# Nanobody variants against a CENP-V/GFA domain protein

Target, a CENP-V/GFA domain-containing protein from Dothideomycetes: MSTYKGVCHCKHHQWEVTLNDEQSKHILCHCDTCKILGGGAFTMNQIIPKSALKITQGGEPSKYTYKGDSGNSVDCYYCPHCTTHIYHHQQVMGPDTIILRTSLLPEGRKNFDVGAEIYGKDKMKWEKEVAHTFDVLPPQ

Starting binder, a 115-residue nanobody (VHH): QLQLVESGGGLVQAGGSMRLSCAASRNIKTYTMGWHRQAPGKQRELVAKIEYRKIKYADSVKGRFTISRDNTKNTVYLQMNSLKVEDTAVYYCAALEYFWLVRYWGQGTQVTVSS

Structure prediction before any mutation:
């Protein structure tokens, strides 16, 4: 288990997250919503227990809610001062699971490998595959 | 539901070679596949893994062991050369579905290296 610090662009919000070795990797999401919300070709994420995240400065982030592919809500948590998207909560994953933006961890930006790519059907033709890539999500 | 069955273990003299096989019950293309071992009185340790296109070996086996996979046969192999008495252990095949973090283990196969 390792504890990583995170900070938004303006540094108003700061947090800590505790991850095991398998969780210390990015999941890349190529879906259109991630491109729109993130302004890039994909977002870098990890699925973690809510209890693994501790906000250490700035208090509760602001929330934006939209409907996902299933029609269930997705709550995005962001810094209202600099618009940095910190994590989101998907209703379909239950109340105790969040999806953290791992690109906001300095260690994540510099050193995390990629564990998987999802929504590969929306990858741009110029992007290389860097991990096992699923068209939407792997079966469970 | 993914089932893994190891084979190829047994008794071998030090300096010898042995090849372990792991048959999977379904397609393993998107799994991280690996071998772990557990010697008597010790904790299970990683020996080798294939994660996407990257291979990692434990320092104790580098240069002597080779992991490979044949996705068309849903099979993973461990070629063990220059075997030492210290390599004596039960060897387990492992599979990880990374996105859901679901791990599967085989039943293990005994490798005994005699001096």
């Amino acid at each position: 288990m390792s504890t990583y610090k995170g900070v938004c662009h303006c540094k108003h919000h700061q947090w800590e997250v505790t991850l095991n070795d398998e969780q210390s990797k990015h999941i890349l999401c190529h879906c259109d919503t991630c491109k729109i919300l993130g302004g890039g070709a994909f977002t870098m994420n990890q699925i973690i227990p809510k209890s693994a995240l501790k906000i250490t400065q700035g208090g509760e982030p602001s929330k934006y809610t939209y409907k996902g592919d299933s029609g269930n809500s997705v709550d995005c948590y962001y810094c209202p001062h600099c618009t940095t998207h910190i994590y989101h909560h998907q209703q379909v994953m239950g109340p105790d699971t969040i999806i953290l933006r791992t690109s906001l961890l300095p260690e994540g930006r510099k050193n995390f490998d990629v564990g998987a790519e999802i929504y590969g059907k929306d990858k741009m033709k110029w992007e290389k595959e860097v991990a096992h890539t699923f068209d939407v999500l792997p079966p469970q | 539901q993914l089932q893994l069955v190891e084979s190829g273990g047994g008794l071998v003299q030090a300096g010898g070679s042995m090849r372990l096989s792991c048959a999977a019950s379904r397609n393993i293309k998107t799994y991280t596949m690996g071998w772990h071992r557990q010697a008597p009185g010790k904790q299970r340790e990683l020996v080798a893994k294939i994660e996407y296109r990257k291979i990692k070996y434990a320092d104790s086996v580098k240069g002597r062991f080779t992991i490979s996979r044949d996705n068309t046969k849903n099979t993973v192999y461990l070629q063990m050369n220059s075997l030492k008495v210290e390599d004596t252990a039960v060897y387990y095949c492992a599979a990880l579905e990374y996105f859901w973090l679901v791990r599967y283990w085989g039943q293990g196969t005994q490798v005994t290296v005699s001096s």

The site on the target includes a nonpolar patch (I27, I47, I118, F134, L137, P138), a loop from E129 to H132, and the charged residues E22, K25 and D113. The binder meets it with all three CDRs. Numbering is sequential along each chain and follows no antibody scheme. All structures and binding changes here are computed, and none has been checked by measurement.

## CDR3 and its neighbors

The starting binder is the first working design. Under Y52L/F99Y/L101H, its predicted affinity moves sharply downward. Beforehand, binder Y52 hydrogen-bonds to target E129, binder F99 sits in the nonpolar patch, and binder L101 grazes target E22 and Q23. The variant cannot be placed reliably, so its contacts are unknown. Removing a hydroxyl at 52 and bringing one into the patch at 99 are both plausible costs.

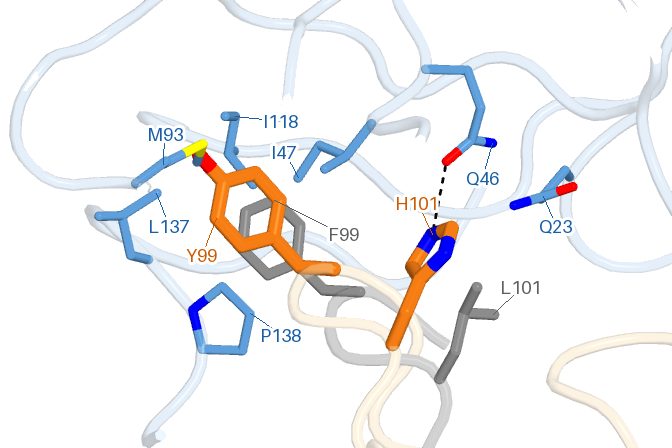
F99Y and L101H near target Q23, I47, I118 and P138, with old side chains gray, new ones orange and target residues blue. Each close-up shows one of several predicted models, with close polar atoms joined by dashes; the description keeps to bonds found in a majority of the models.

The modelled interaction between the target and the K29V/L96I/L101T variant suffers. Binder position 29 loses its backbone hydrogen bond to target H132, while I96 and T101 sit near target E22 much as the leucines do. Elsewhere, binder K54 loses its salt bridge to target D113, and binder Y98 loses a hydrogen bond to the target E22 backbone and its contact with I27. This suggests a small shift in seating that cannot be traced to one mutation.

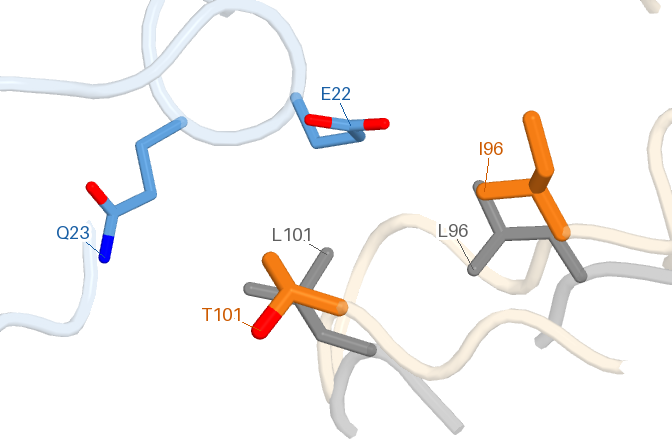
L101T and L96I beside target E22 and Q23.

With the working design as the baseline, Y52V/L96N/W100Q greatly lowers predicted affinity. It removes the tyrosine on the target's E129 loop, a leucine against target E22, and a tryptophan that hydrogen-bonds to the backbone of target P138 and P139. No dependable complex emerges, perhaps because so much aromatic surface goes at once.

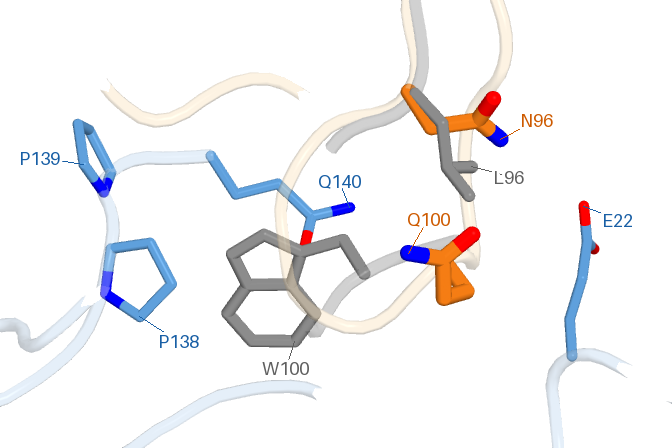
W100Q and L96N laid onto the earlier design's pose, with target E22 and P138 to Q140.

Under Y98P/R103Y, computed affinity moves upward. Binder Y98 lies against target E22, K25, I27 and G115, with hydrogen bonds to Q46 and the E22 backbone. Proline instead rests on target H132 and F134. Binder Y103 replaces the salt bridge to target E22 with a hydrogen bond, and binder L101 settles against target E22 and Q23. Proline may stiffen CDR3 in a useful shape, though neither mutation is tested alone. Both are carried into the new working design.

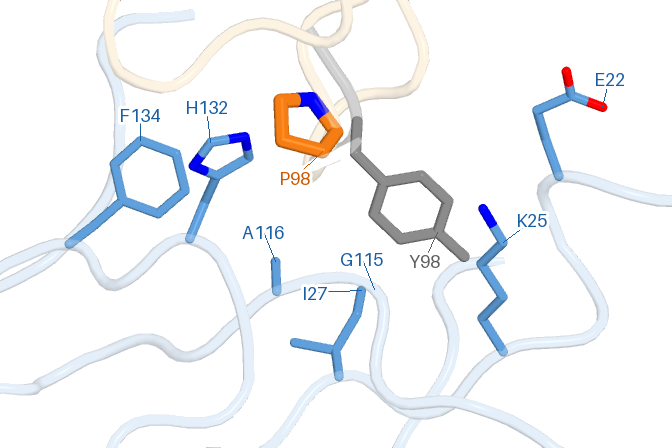
Y98P among target E22, K25, I27, H132 and F134.

## The target loop from E129 to F134

The predicted interaction with the target suffers in the Y52H variant. Histidine keeps the packing along target E129 to H132 and the backbone hydrogen bond to H132, but loses the hydrogen bond to E129. The shorter ring probably cannot reach that glutamate as the tyrosine hydroxyl does.

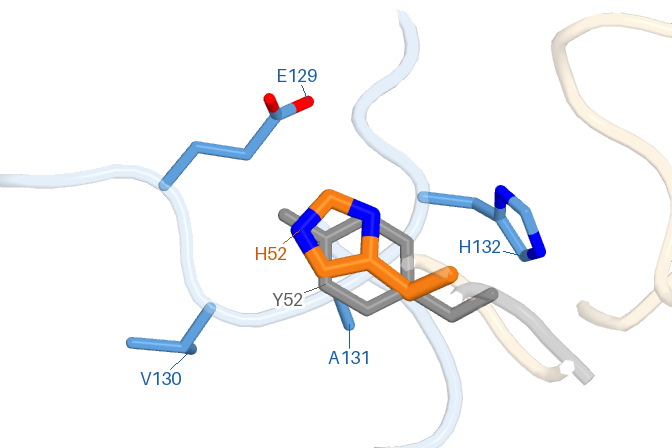
Y52H against target E129, V130, A131 and H132.

Relative to the working design, Y31L/Y52K lowers expected affinity by a wide margin. Binder Y31 only brushes target H132, whereas binder Y52 spans the loop, so exchanging its flat ring for a flexible lysine is the likelier cause. Lysine could in principle pair with target E129, but the variant has no trustworthy placement to show this.

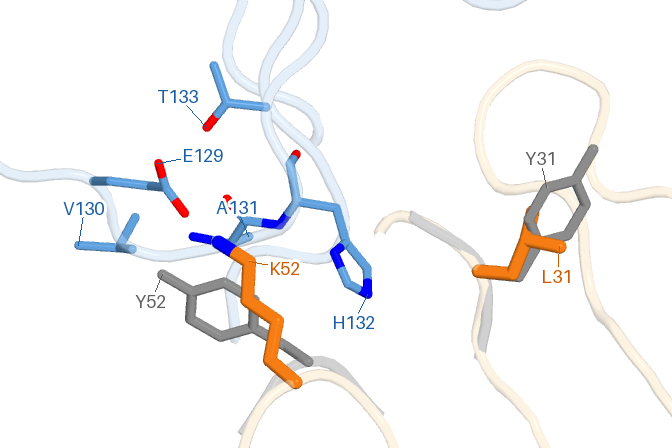
Y52K and Y31L laid onto the earlier design's pose, with target E129 to T133.

Under T30R/F99T, predicted affinity falls steeply. In the working design, binder T30 rests on target H132 and F134, and binder F99 contacts target I27, I47, I118, L137 and P138. The variant's binding mode is uncertain. Arginine may crowd the loop, and threonine may be too polar for the patch.

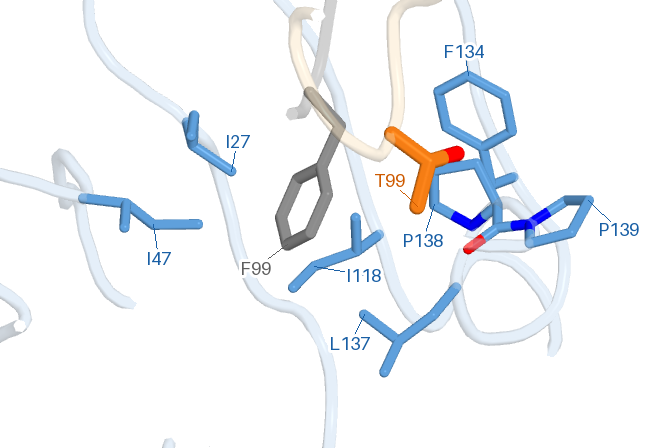
F99T laid onto the earlier design's pose, with target I27, I47, I118, L137 and P138.

## Around target P138, F134 and E22

The modelled interaction between the target and the E97I variant is essentially unaffected. Binder E97 lies against target P138, while isoleucine only skims P138 to Q140. Target E22 gains a salt bridge to binder K49, but also comes near the like-charged binder E51 and loses its hydrogen bond to binder Y103. The backbone bond from binder Y52 to target H132 goes too. Gains and losses may cancel, and the mutation is not kept.

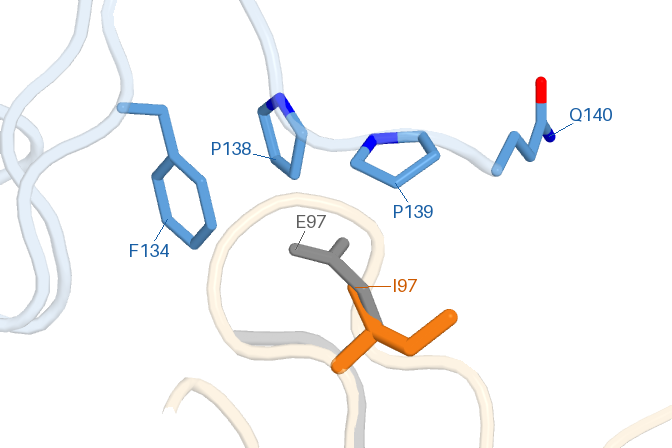
E97I near target F134 and P138 to Q140.

Against the working design, T30S/L96Y strongly lowers computed affinity. Serine keeps the contact with target F134 but gives up H132. Tyrosine presses on target E22, which binder L96 only grazes, and binder L101 loses its own packing there. The larger ring may displace that leucine, but these modest changes do not explain so large a drop.

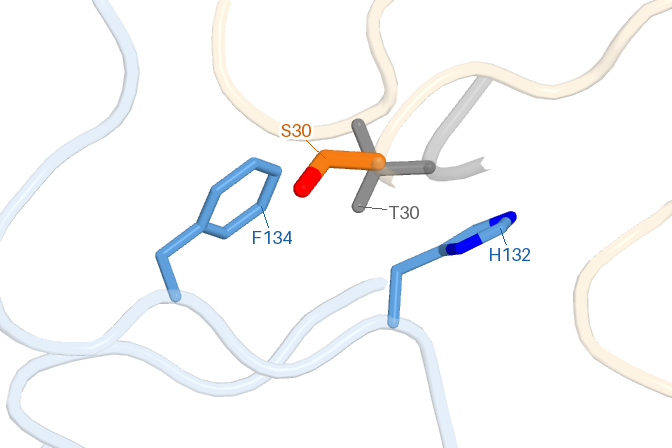
T30S beside target H132 and F134.

Under Y52M, predicted affinity moves downward. The binder adopts a different pose, with methionine against target P139 and the tyrosine's contacts to E129 through H132 gone. Binder Y52 therefore seems to help set the orientation, which a flexible side chain with neither ring nor hydroxyl does not preserve.

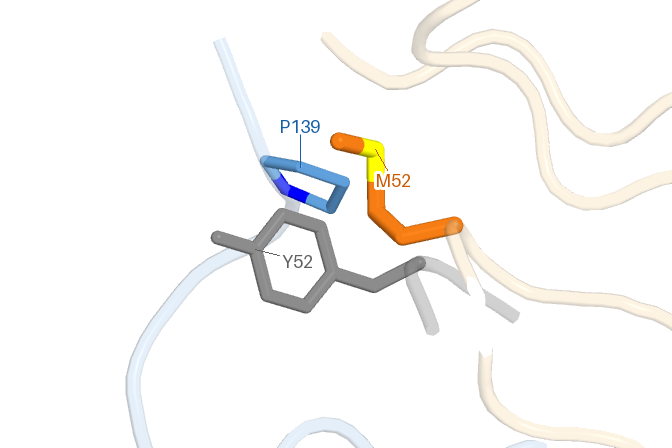
Y52M near target P139, with the old binder laid onto the new pose.

The predicted interaction between the target and the E97Q variant benefits. Glutamine rests on target P138 as glutamate does. Binder Y52 loses its backbone bond to target H132 and binder E51 approaches the like-charged target E22, so the contacts do not account for the gain. A neutral amide may be cheaper to bury than a carboxylate while keeping the packing that isoleucine loosens. E97Q joins the working design.

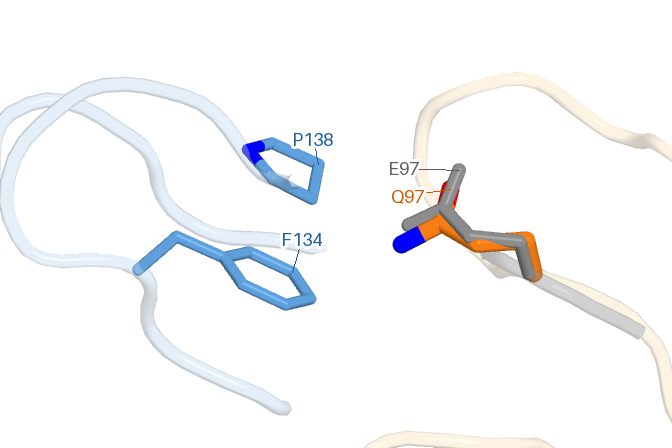
E97Q beside target F134 and P138.

## The nonpolar patch and its flanks

With this working design as the baseline, F99R/W100S greatly lowers modelled affinity. The phenylalanine in the patch and the tryptophan bonded to the backbone of target P138 and P139 both go, and no reliable complex is found. Placing a charge among isoleucines is probably costly, and serine replaces little of the lost surface.

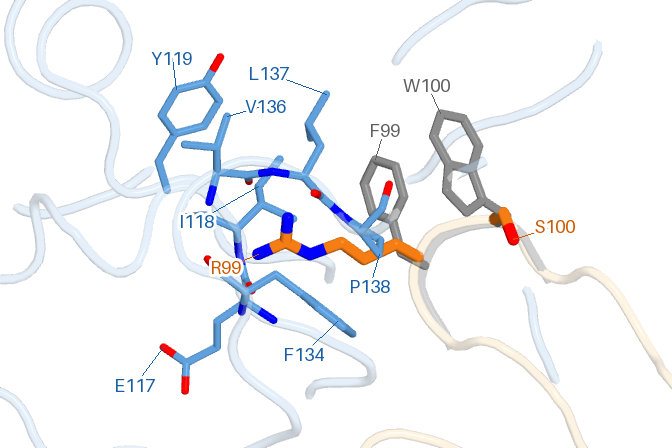
F99R and W100S laid onto the earlier design's pose, with target I118, F134, L137 and P138.

Under K54H/L101H, expected affinity declines. Binder K54 forms a salt bridge with target D113, whereas histidine there finds no lasting partner. Binder H101 keeps the leucine's contacts with target E22 and Q23 and adds Q46. The lost charge pair is the more likely cause, though it is not isolated.

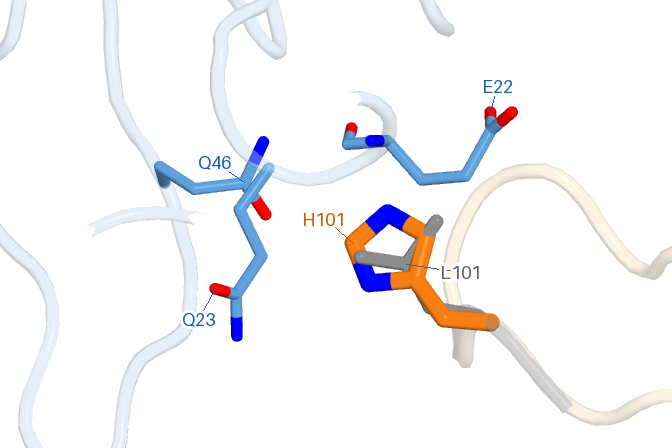
L101H beside target E22, Q23 and Q46.

The computed interaction suffers badly in the Y52R/P98E variant. It gives up the tyrosine bonded to target E129 and the proline on target H132 and F134, and its position on the target is unresolved. Long, charged side chains seem poor substitutes for these rings, and glutamate may also loosen CDR3.

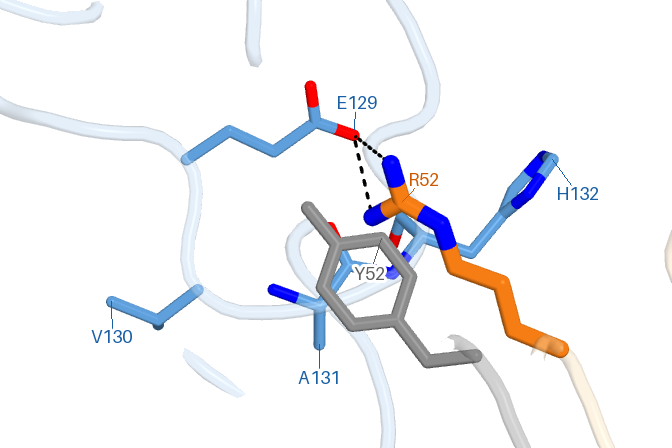
Y52R with target E129 to H132.

Compared with the working design, T32D/F99V/W100F raises predicted affinity. Binder T32 has no stable contact, while D32 hydrogen-bonds to target H132. Binder V99 keeps target I118 and P138 and adds F134, but leaves I27, I47 and L137. Binder F100 loses the tryptophan's hydrogen bonds and lies against target I47, P138 and Q140, so the two residues appear to share the patch. Elsewhere, binder Y52 regains its backbone bond to target H132, binder P98 reaches target A116, and target E22 gains packing from binder Y103 and is no longer close to binder E51. No single mutation can be credited, and all three are kept.

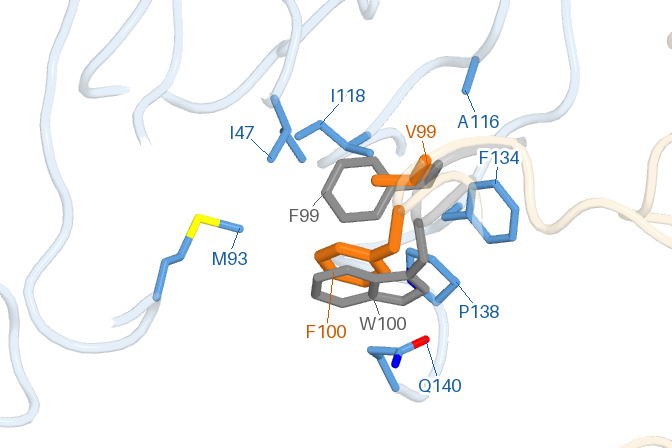
F99V and W100F among target I47, A116, I118, F134, P138 and Q140.

## The whole interface

The best design carries T32D/E97Q/Y98P/F99V/W100F/R103Y. It is predicted to bind far better than the start, with a confidently modelled interface.

Its sequence: QLQLVESGGGLVQAGGSMRLSCAASRNIKTYDMGWHRQAPGKQRELVAKIEYRKIKYADSVKGRFTISRDNTKNTVYLQMNSLKVEDTAVYYCAALQPVFLVYYWGQGTQVTVSS

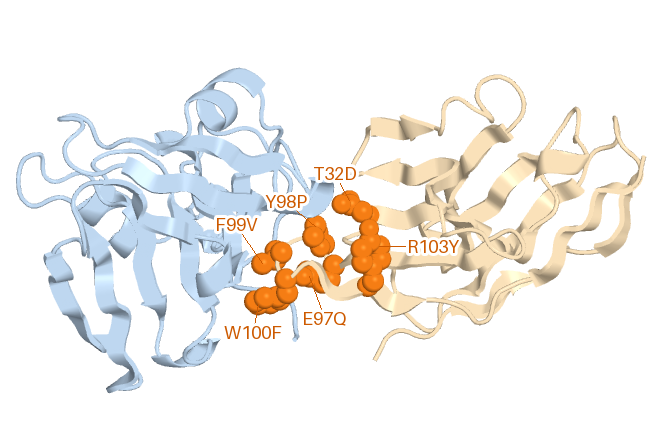
The final complex, with the target pale blue, the binder pale orange and side chains that differ from the start as orange spheres.

The predictions favor tyrosine at binder position 52, lying along the target's E129 to H132 loop and hydrogen-bonding to E129. They also favor nonpolar CDR3 residues, here P98, V99 and F100, over target I47, A116, I118, F134 and P138, with neutral glutamine at 97.

Around that core, the best model sets binder T30 on target F134 and binder D32 on target H132. Binder E51 and K54 form salt bridges to target K25 and D113, while binder L96, L101 and Y103 cover target E22.

The predictions argue most directly against replacing Y52. Less certainly, because these mutations come in combinations, they disfavor polar or charged side chains at 99, a charge at 98, changes to T30 or L96, and losing the positive charge at 54.